Engineer: The target is a thioesterase domain-containing protein from Alphaproteobacteria, possibly just one domain of it.

Target sequence: MSAPRTAIGQAMELPPYAEWLGCSIDWVDDTPQLVMPFGEHVMGWPGLLQGGAIAGLLEVAGIAALTHRLAGEGTARIKPVTITTNYLRTGRDRHPTRAVGVILRLGQRTANVEAVAWQEDRDQPIATARLNYRILRG

Starting nanobody, numbered sequentially along the chain: EVQLVESGGGLVQAGGSLRLSCVASGIINNNREMAWYRQPPGNERDWVATIWRDQIWYADSVKGRFTVSRDNAKNTLYLQMNSLEPEDTATYYCWDGYRDIWGQGTLVTVSS

Predicted structure:
Amino acid sequence: MSAPRTAIGQAMELPPYAEWLGCSIDWVDDTPQLVMPFGEHVMGWPGLLQGGAIAGLLEVAGIAALTHRLAGEGTARIKPVTITTNYLRTGRDRHPTRAVGVILRLGQRTANVEAVAWQEDRDQPIATARLNYRILRG
Amino acid sequence: EVQLVESGGGLVQAGGSLRLSCVASGIINNNREMAWYRQPPGNERDWVATIWRDQIWYADSVKGRFTVSRDNAKNTLYLQMNSLEPEDTATYYCWDGYRDIWGQGTLVTVSS
């Protein structure tokens, strides 16, 4: 019941770290939006999100965007290569944290994705990341 | 598309209570993040409380005095406001975090 799904209801395979973060998917205009609860597992200082959890959420959002985009293209494995994270605002215990990946370029063997994490306003993100992936096609 | 309509605002004496309602035109459920915000006259909109699944958060200024709840069968979000103070005077807005949709607001005036 809590397993993430693609826009057409197919189960979405996410890395085990997504489950540890407690991530679920909200489908907004056929786009998978990751939602991470606030709790001790992601807290650094009291009431504040830990930077590592935010970085992990951003990477999972990139994987979700690519997995969704590649749905129905046979067996493809997505391997992260690099992630560059920019922390912009403090995450607080007042909202769950949401993230989305936006595919900037998709090739046969590589993909470039920008991920954005926010709590209240997507235009006021708490962090962003640029992610590079390798795509291993069956 | 969800539309949100707040009601229940009005004039109340300091120390009094008021219950705000926000009726959604579409289905709401526990997975939908919903929140209350307020905008005091001449000031910026402030966050009041958020409800999402089993998580509820309150602004420090309202903890212990305000309670958020929802009735999914009625597609309604509630804000119970007790021990009201003049500083609680504001237009109160319901927010749906899933679609970033706001209601039109309901005015609460707390007189001393």
């Amino acid at each position: 019941m809590s397993a993430p799904r693609t826009a057409i209801g197919q189960a979405m395979e996410l890395p085990p770290y997504a489950e540890w973060l407690g991530c679920s998917i909200d489908w907004v205009d056929d786009t998978p939006q990751l939602v991470m609860p606030f709790g001790e597992h992601v807290m650094g200082w009291p009431g504040l999100l830990q930077g590592g959890a935010i970085a992990g959420l951003l990477e999972v959002a990139g994987i979700a965007a690519l997995t969704h985009r590649l749905a129905g293209e046979g067996t493809a494995r997505i391997k992260p290569v690099t992630i560059t994270t920019n922390y912009l605002r403090t995450g607080r215990d007042r909202h769950p944290t949401r993230a989305v990946g936006v595919i900037l370029r998709l090739g046969q063997r590589t993909a470039n994705v920008e991920a954005v994490a926010w709590q209240e306003d997507r235009d006021q993100p708490i962090a962003t990341a640029r992610l590079n992936y390798r795509i291993l096609r069956g | 598309e969800v539309q949100l309509v707040e009601s229940g605002g009005g004039l109340v004496q300091a120390g009094g209570s008021l219950r705000l309602s926000c009726v959604a035109s579409g289905i709401i459920n526990n997975n939908r993040e919903m929140a209350w915000y307020r905008q005091p006259p001449g000031n910026e909109r402030d966050w009041v409380a958020t409800i999402w699944r089993d998580q509820i958060w309150y602004a420090d200024s309202v903890k212990g005095r305000f309670t958020v709840s929802r009735d999914n069968a009625k597609n309604t979000l509630y804000l119970q406001m007790n021990s009201l103070e003049p500083e609680d005077t504001a237009t109160y807005y319901c927010w749906d975090g899933y679609r970033d949709i706001w209601g039109q607001g309901t005015l609460v005036t707390v007189s001393s």

Analyst: The structures are models, and every effect on binding is a prediction drawn from them, not a measurement.

Engineer: If we make Thr50Leu + Tyr98Phe, do we lose affinity?

Analyst: Yes, predicted affinity falls sharply. In the starting binder, Thr50 in CDR2 hydrogen-bonds to the backbone of target Arg94, while Tyr98 in CDR3 bonds to the backbone of target Trp27 and rests against Val28. Both changes remove a hydroxyl, which may matter, but the candidate has no reliable pose in which to check.

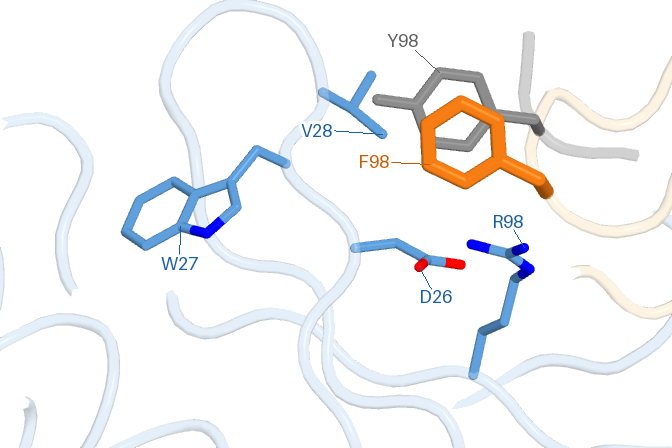
Tyr98Phe beside target Asp26, Trp27 and Val28, with the old side chain gray, the new one orange and target residues blue. Throughout, dashed lines are the polar contacts of just the one model drawn; some don't hold up in repeat predictions, and the text doesn't count them.

Engineer: Suppose the starting design acquires Trp57Tyr. Which direction would binding move?

Analyst: Far downward, the prediction says. The binder's Trp57, in CDR2, lies across target Phe38 and the loop from Asp93 to Pro96. A smaller ring may cover too little of that patch in this setting, though the tyrosine version cannot be placed with confidence.

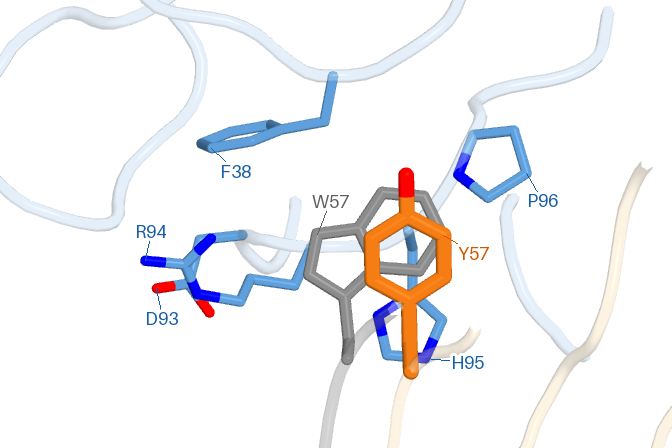
Trp57Tyr beside target Phe38 and Asp93 through Pro96.

Engineer: Tell me if Arg53Thr + Gln55Asn compromises binding.

Analyst: Yes, predicted binding is badly compromised. These CDR2 residues each make a hydrogen bond, Arg53 to target Ser24 and Gln55 to the backbone of target Phe38. The shorter replacements might not reach, but no dependable complex emerges to show it.

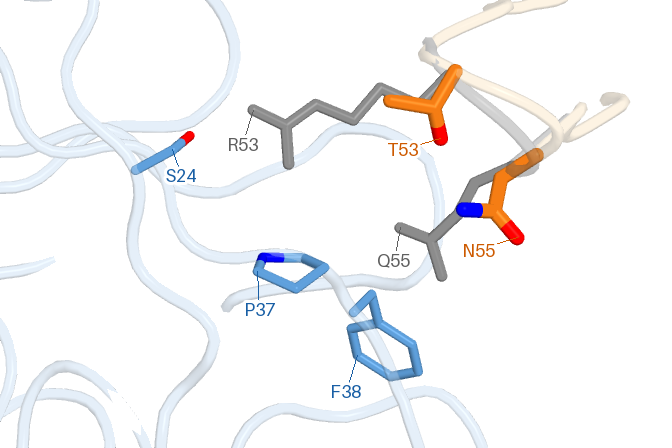
Gln55Asn and Arg53Thr, overlaid on the earlier pose, near target Ser24, Pro37 and Phe38.

Engineer: Say what Glu33Met + Trp52Leu + Tyr98Gln does to the interaction with the target.

Analyst: It is predicted to loosen it greatly, leaving no credible pose. The binder's Glu33, in CDR1, forms a salt bridge with target Arg98, hydrogen-bonds to His95 and touches Pro96. Methionine cannot supply that charge. The candidate also gives up two rings, Trp52 in CDR2 against target Val35, Pro37 and Pro96, and Tyr98 against target Val28, so the cause is unresolved.

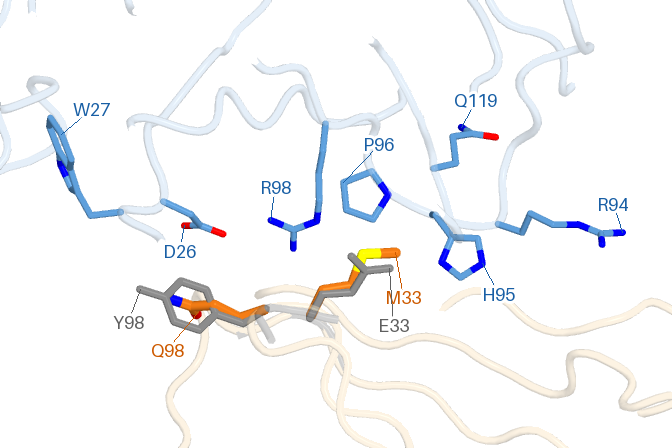
Glu33Met and Tyr98Gln, overlaid on the earlier pose, near target Trp27, His95, Pro96 and Arg98.

Engineer: Does Thr50Arg + Arg53Leu cost us affinity?

Analyst: Yes, a great deal in the prediction. A long, charged side chain replaces the small threonine next to target Arg94, and leucine cannot keep Arg53's hydrogen bond to target Ser24. Crowding or the missing bond could be responsible, but the pose is too uncertain to say.

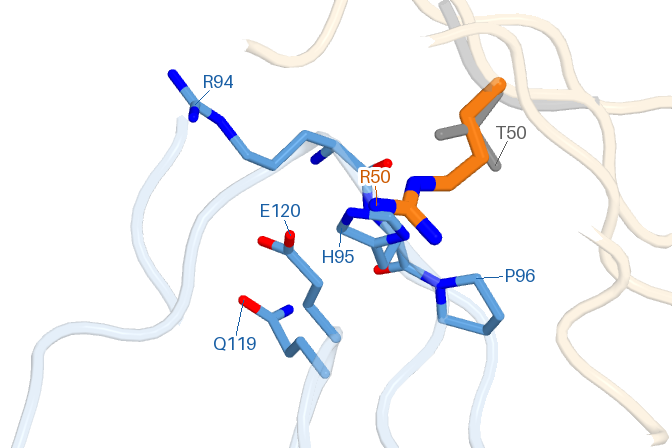
Thr50Arg, overlaid on the earlier pose, near target Arg94, His95 and Pro96.

Engineer: If the starting design picks up Thr50Leu + Trp52Glu + Tyr98Phe, which way does binding go?

Analyst: Steeply downward, most likely, with no settled placement in the model. This repeats the first candidate's hydroxyl losses and puts a carboxylate where Trp52 meets nonpolar target Val35, Pro37 and Pro96. That looks unsuitable, but the other two changes already fare very poorly without it.

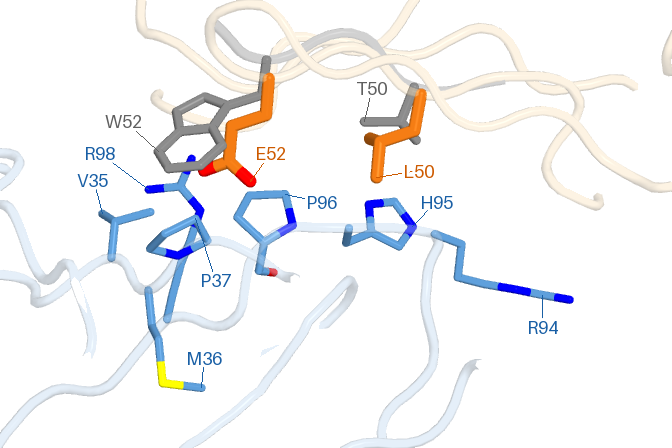
Trp52Glu and Thr50Leu, overlaid on the earlier pose, near target Val35, Pro37, Arg94 and Pro96.

Engineer: Tell me whether Trp52Tyr + Gln55Tyr + Tyr98Arg compromises binding.

Analyst: It doesn't; it strengthens predicted binding, and this candidate becomes the incumbent. Tyr52 keeps tryptophan's nonpolar contacts and hydrogen-bonds to target Ser24, which binder Arg53 releases. Tyr55 trades the bond to target Phe38's backbone for packing against Pro37. The binder's new Arg98 retains the target Trp27 bond and Val28 contact, and adds packing and a salt bridge with Asp26. Any of these could contribute.

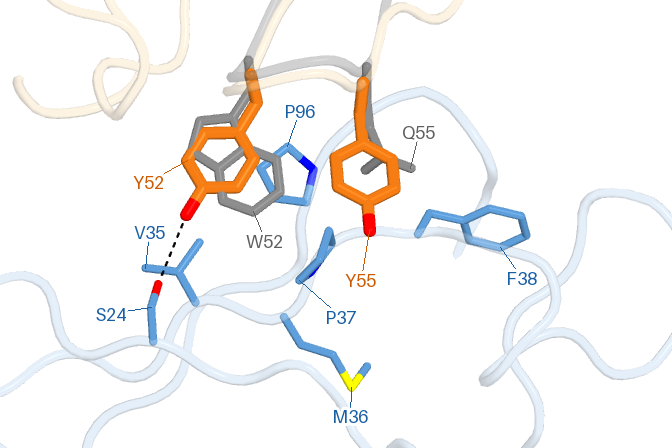
Trp52Tyr and Gln55Tyr among target Ser24, Val35, Pro37, Phe38 and Pro96.

Engineer: What does Tyr52Trp do to the interaction?

Analyst: It loosens the modelled interaction greatly. Tryptophan still meets target Val35, Pro37 and Pro96, but loses the Ser24 bond, which returns to binder Arg53. Binder Arg98 also stops packing against target Asp26. This lone reversal shows that the predictions prefer tyrosine here, perhaps for its hydroxyl or smaller ring. The contacts hardly explain so large a drop.

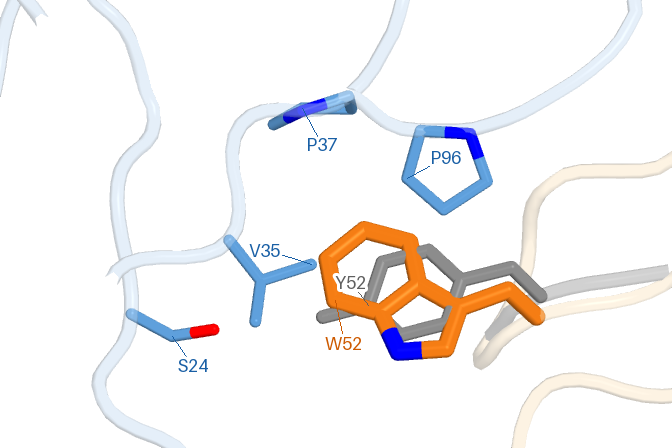
Tyr52Trp beside target Ser24, Val35, Pro37 and Pro96.

Engineer: If we make Asp100Gln, does affinity suffer?

Analyst: No, we gain predicted affinity, and Gln100 joins the incumbent. The binder's Asp100, in CDR3, has no lasting target contact, whereas glutamine lies against target Asp121. With target Glu120 also nearby, a neutral amide plausibly relieves repulsion between acids while reaching farther.

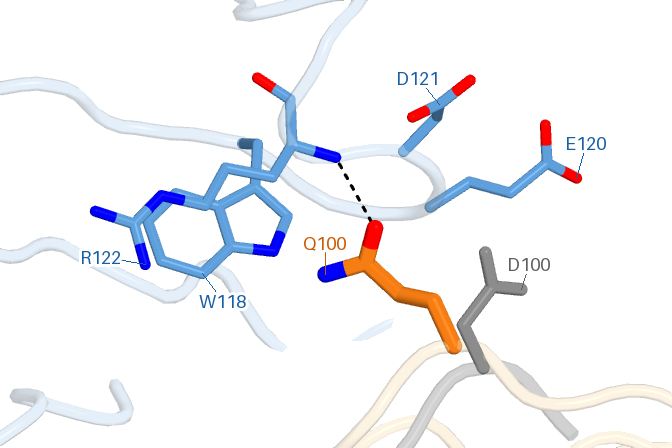
Asp100Gln near target Trp118, Glu120, Asp121 and Arg122.

Engineer: In a hypothetical where the incumbent acquires Trp57Tyr + Arg98Tyr + Gln100Lys, where would binding move?

Analyst: Downward, according to the model. Tyr57 gains a bond to target Phe38's backbone but loses Pro96. Lys100 exchanges the target Asp121 contact for a bond to Glu120's backbone. Tyr98 gives up target Val28 and the Asp26 salt bridge, and neighboring binder Arg99 loses its bridge to target Asp29. Losing both charge pairs is a plausible cause, though it isn't isolated.

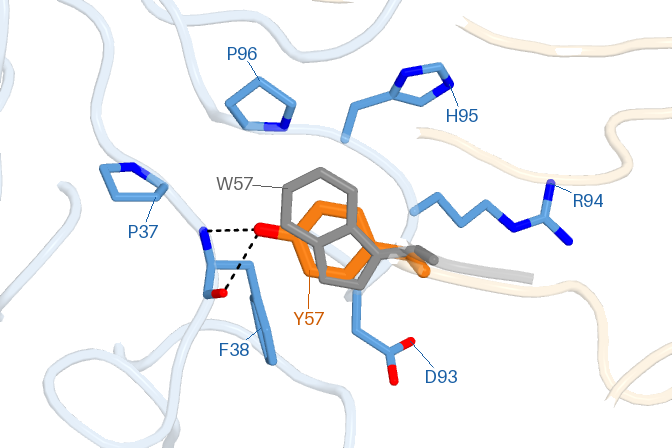
Trp57Tyr beside target Pro37, Phe38 and Asp93 through Pro96.

Engineer: Tell me if Arg53Tyr + Arg99Leu compromises binding.

Analyst: Yes, computed binding weakens. The incumbent's Arg53 only grazes target Gly22, Ser24 and Pro37, and tyrosine finds no stable partner there. Leucine removes Arg99's salt bridge to target Asp29 and offers no contact in return, which seems the likelier cost.

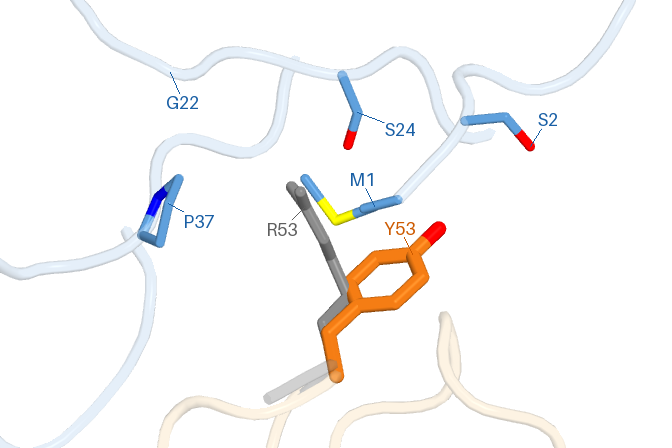
Arg53Tyr near target Gly22, Ser24 and Pro37.

Engineer: Say what Thr50Arg + Arg98Lys does to the interaction.

Analyst: The predicted interaction loosens severely, and the pose becomes unreliable. Thr50 bonds to target Arg94's backbone and now also touches His95, a spot arginine may overfill. Lysine keeps binder Arg98's charge, but may not serve target Asp26 and Trp27 together as the branched guanidinium group does. Every replacement of Thr50 so far has fared very poorly, though never as a lone change.

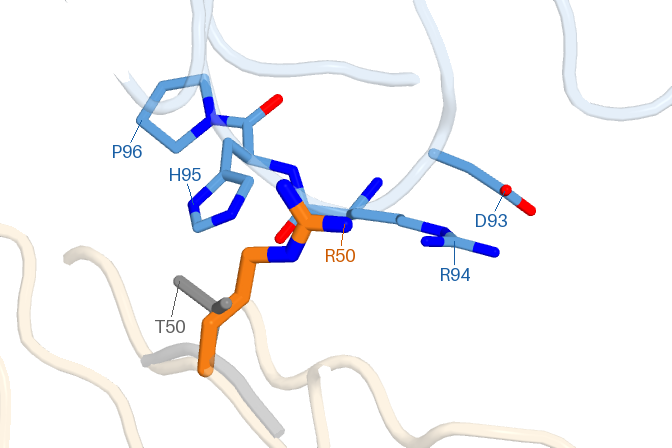
Thr50Arg, overlaid on the earlier pose, near target Asp93 through Pro96.

Engineer: With Tyr52Trp + Arg98Tyr + Gln100Asn, do we lose affinity?

Analyst: Yes, predicted affinity falls. Trp52 lacks the bond to target Ser24. Tyr98 holds target Trp27 and Val28 but lets go of Asp26, and the shorter Asn100 merely brushes target Glu120 and Asp121. Curiously, the drop is milder than for Tyr52Trp alone in the previous incumbent, so these effects may not simply add.

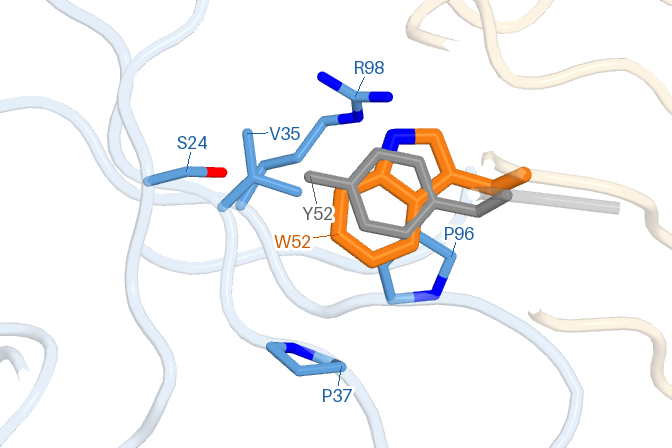
Tyr52Trp among target Ser24, Val35, Pro37, Pro96 and Arg98.

Engineer: Imagine the incumbent acquires Arg53Lys + Trp57Tyr. Which direction does binding take?

Analyst: Upward, the model suggests, and both changes are carried forward. Lys53 turns a glancing contact into a hydrogen bond with target Ser24, taking it over from Tyr52. Tyr57 loses target Pro96, but keeps Phe38 and Asp93 through His95 and adds a bond to Phe38's backbone. Binder Gln100 also gains a bond to target Asp121.

Engineer: Yet Trp57Tyr alone does very poorly in the starting design.

Analyst: Context seems to matter. One possibility is that Gln55Tyr frees target Phe38's backbone for Tyr57. That isn't the whole story, since the candidate with Trp57Tyr + Arg98Tyr + Gln100Lys also makes this bond and still falls behind. Neither change here can take sole credit.

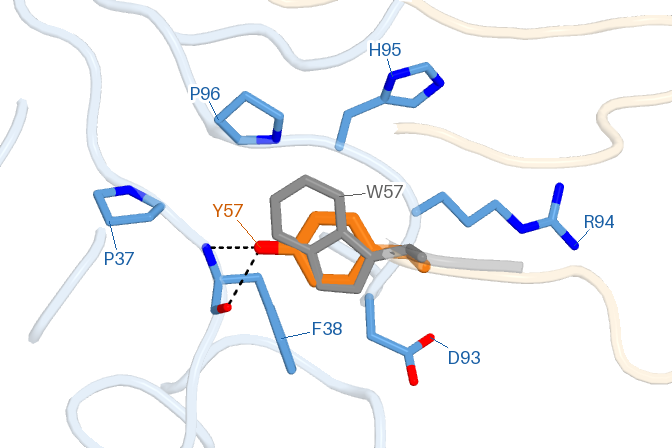
Trp57Tyr against target Pro37, Phe38 and Asp93 through Pro96.

Engineer: Tell me whether Tyr55Trp + Tyr57Arg + Arg99Asn compromises binding.

Analyst: Yes, modelled binding is weaker, despite new contacts. Trp55 spreads from target Pro37 and Phe38 onto Arg94 through Pro96 and bonds to Phe38's backbone. Arg57 keeps its position's backbone bond and forms a salt bridge with target Asp93, but sheds the packing on Phe38, Arg94 and His95. Asn99 loses target Asp29. Elsewhere, Thr50 gains a bond to target His95, the Ser24 bond passes back to Tyr52, and Gln100 loses its bond to Asp121. The additions apparently don't make up for the losses.

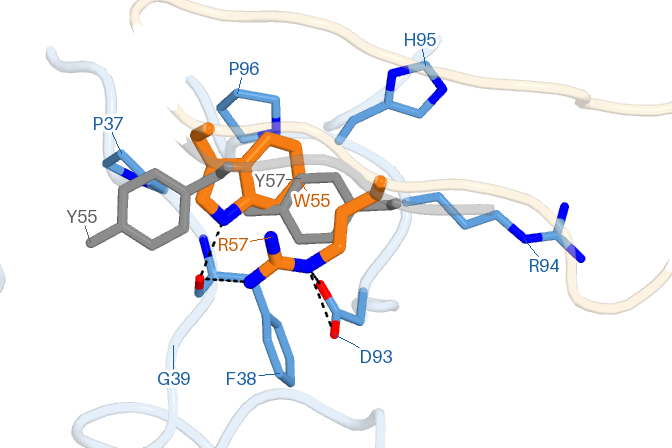
Tyr55Trp and Tyr57Arg near target Pro37, Phe38 and Asp93 through Pro96.

Engineer: And what does Tyr57His do to the interaction?

Analyst: It loosens it drastically in the prediction, leaving no trustworthy pose. Histidine is smaller and more polar, and probably cannot both reach target Phe38's backbone and cover Asp93 through His95 as tyrosine does. A ring alone is evidently not enough.

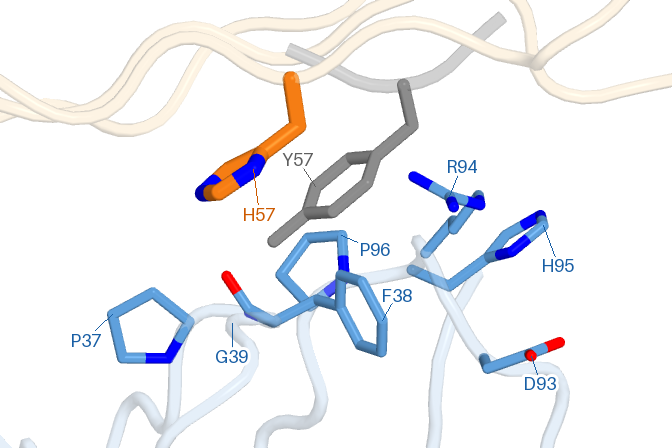
Tyr57His beside target Phe38 and Asp93 through Pro96.

Engineer: Which design comes out best overall?

Analyst: The incumbent, carrying Trp52Tyr + Arg53Lys + Gln55Tyr + Trp57Tyr + Tyr98Arg + Asp100Gln. It is predicted to bind far better than the start, with a confidently modelled interface.

Final sequence: EVQLVESGGGLVQAGGSLRLSCVASGIINNNREMAWYRQPPGNERDWVATIYKDYIYYADSVKGRFTVSRDNAKNTLYLQMNSLEPEDTATYYCWDGRRQIWGQGTLVTVSS

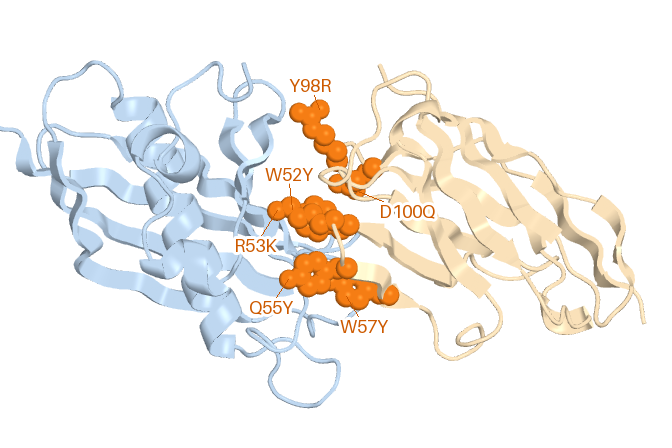
The final complex, with the target pale blue, the binder pale orange and side chains that differ from the start as orange spheres.

Engineer: What does this target want from a binder?

Analyst: The predictions favor tyrosines in CDR2: at 52 against target Val35, Pro37 and Pro96, at 55 against Pro37 and Phe38, and, depending on context, at 57 across Phe38 and Asp93 through His95. Around them, small Thr50 bonds to target Arg94's backbone and Lys53 reaches Ser24.

In CDR3 they favor arginines at 98 and 99, facing target Asp26 and Asp29, and neutral glutamine at 100, bonding to target Asp121 and Arg122's backbone. Binder Glu33 pairs with target Arg98. Framework Tyr37 and CDR3 Trp95 meet target His95 and Glu120, and framework Trp47 rests on Arg94, though these three are never varied.

The clearest things to avoid are histidine at 57, a return to tryptophan at 52 and aspartate at 100. On weaker evidence from combined changes, the predictions also disfavor larger residues at 50 and giving up the salt bridges from 33, 98 or 99.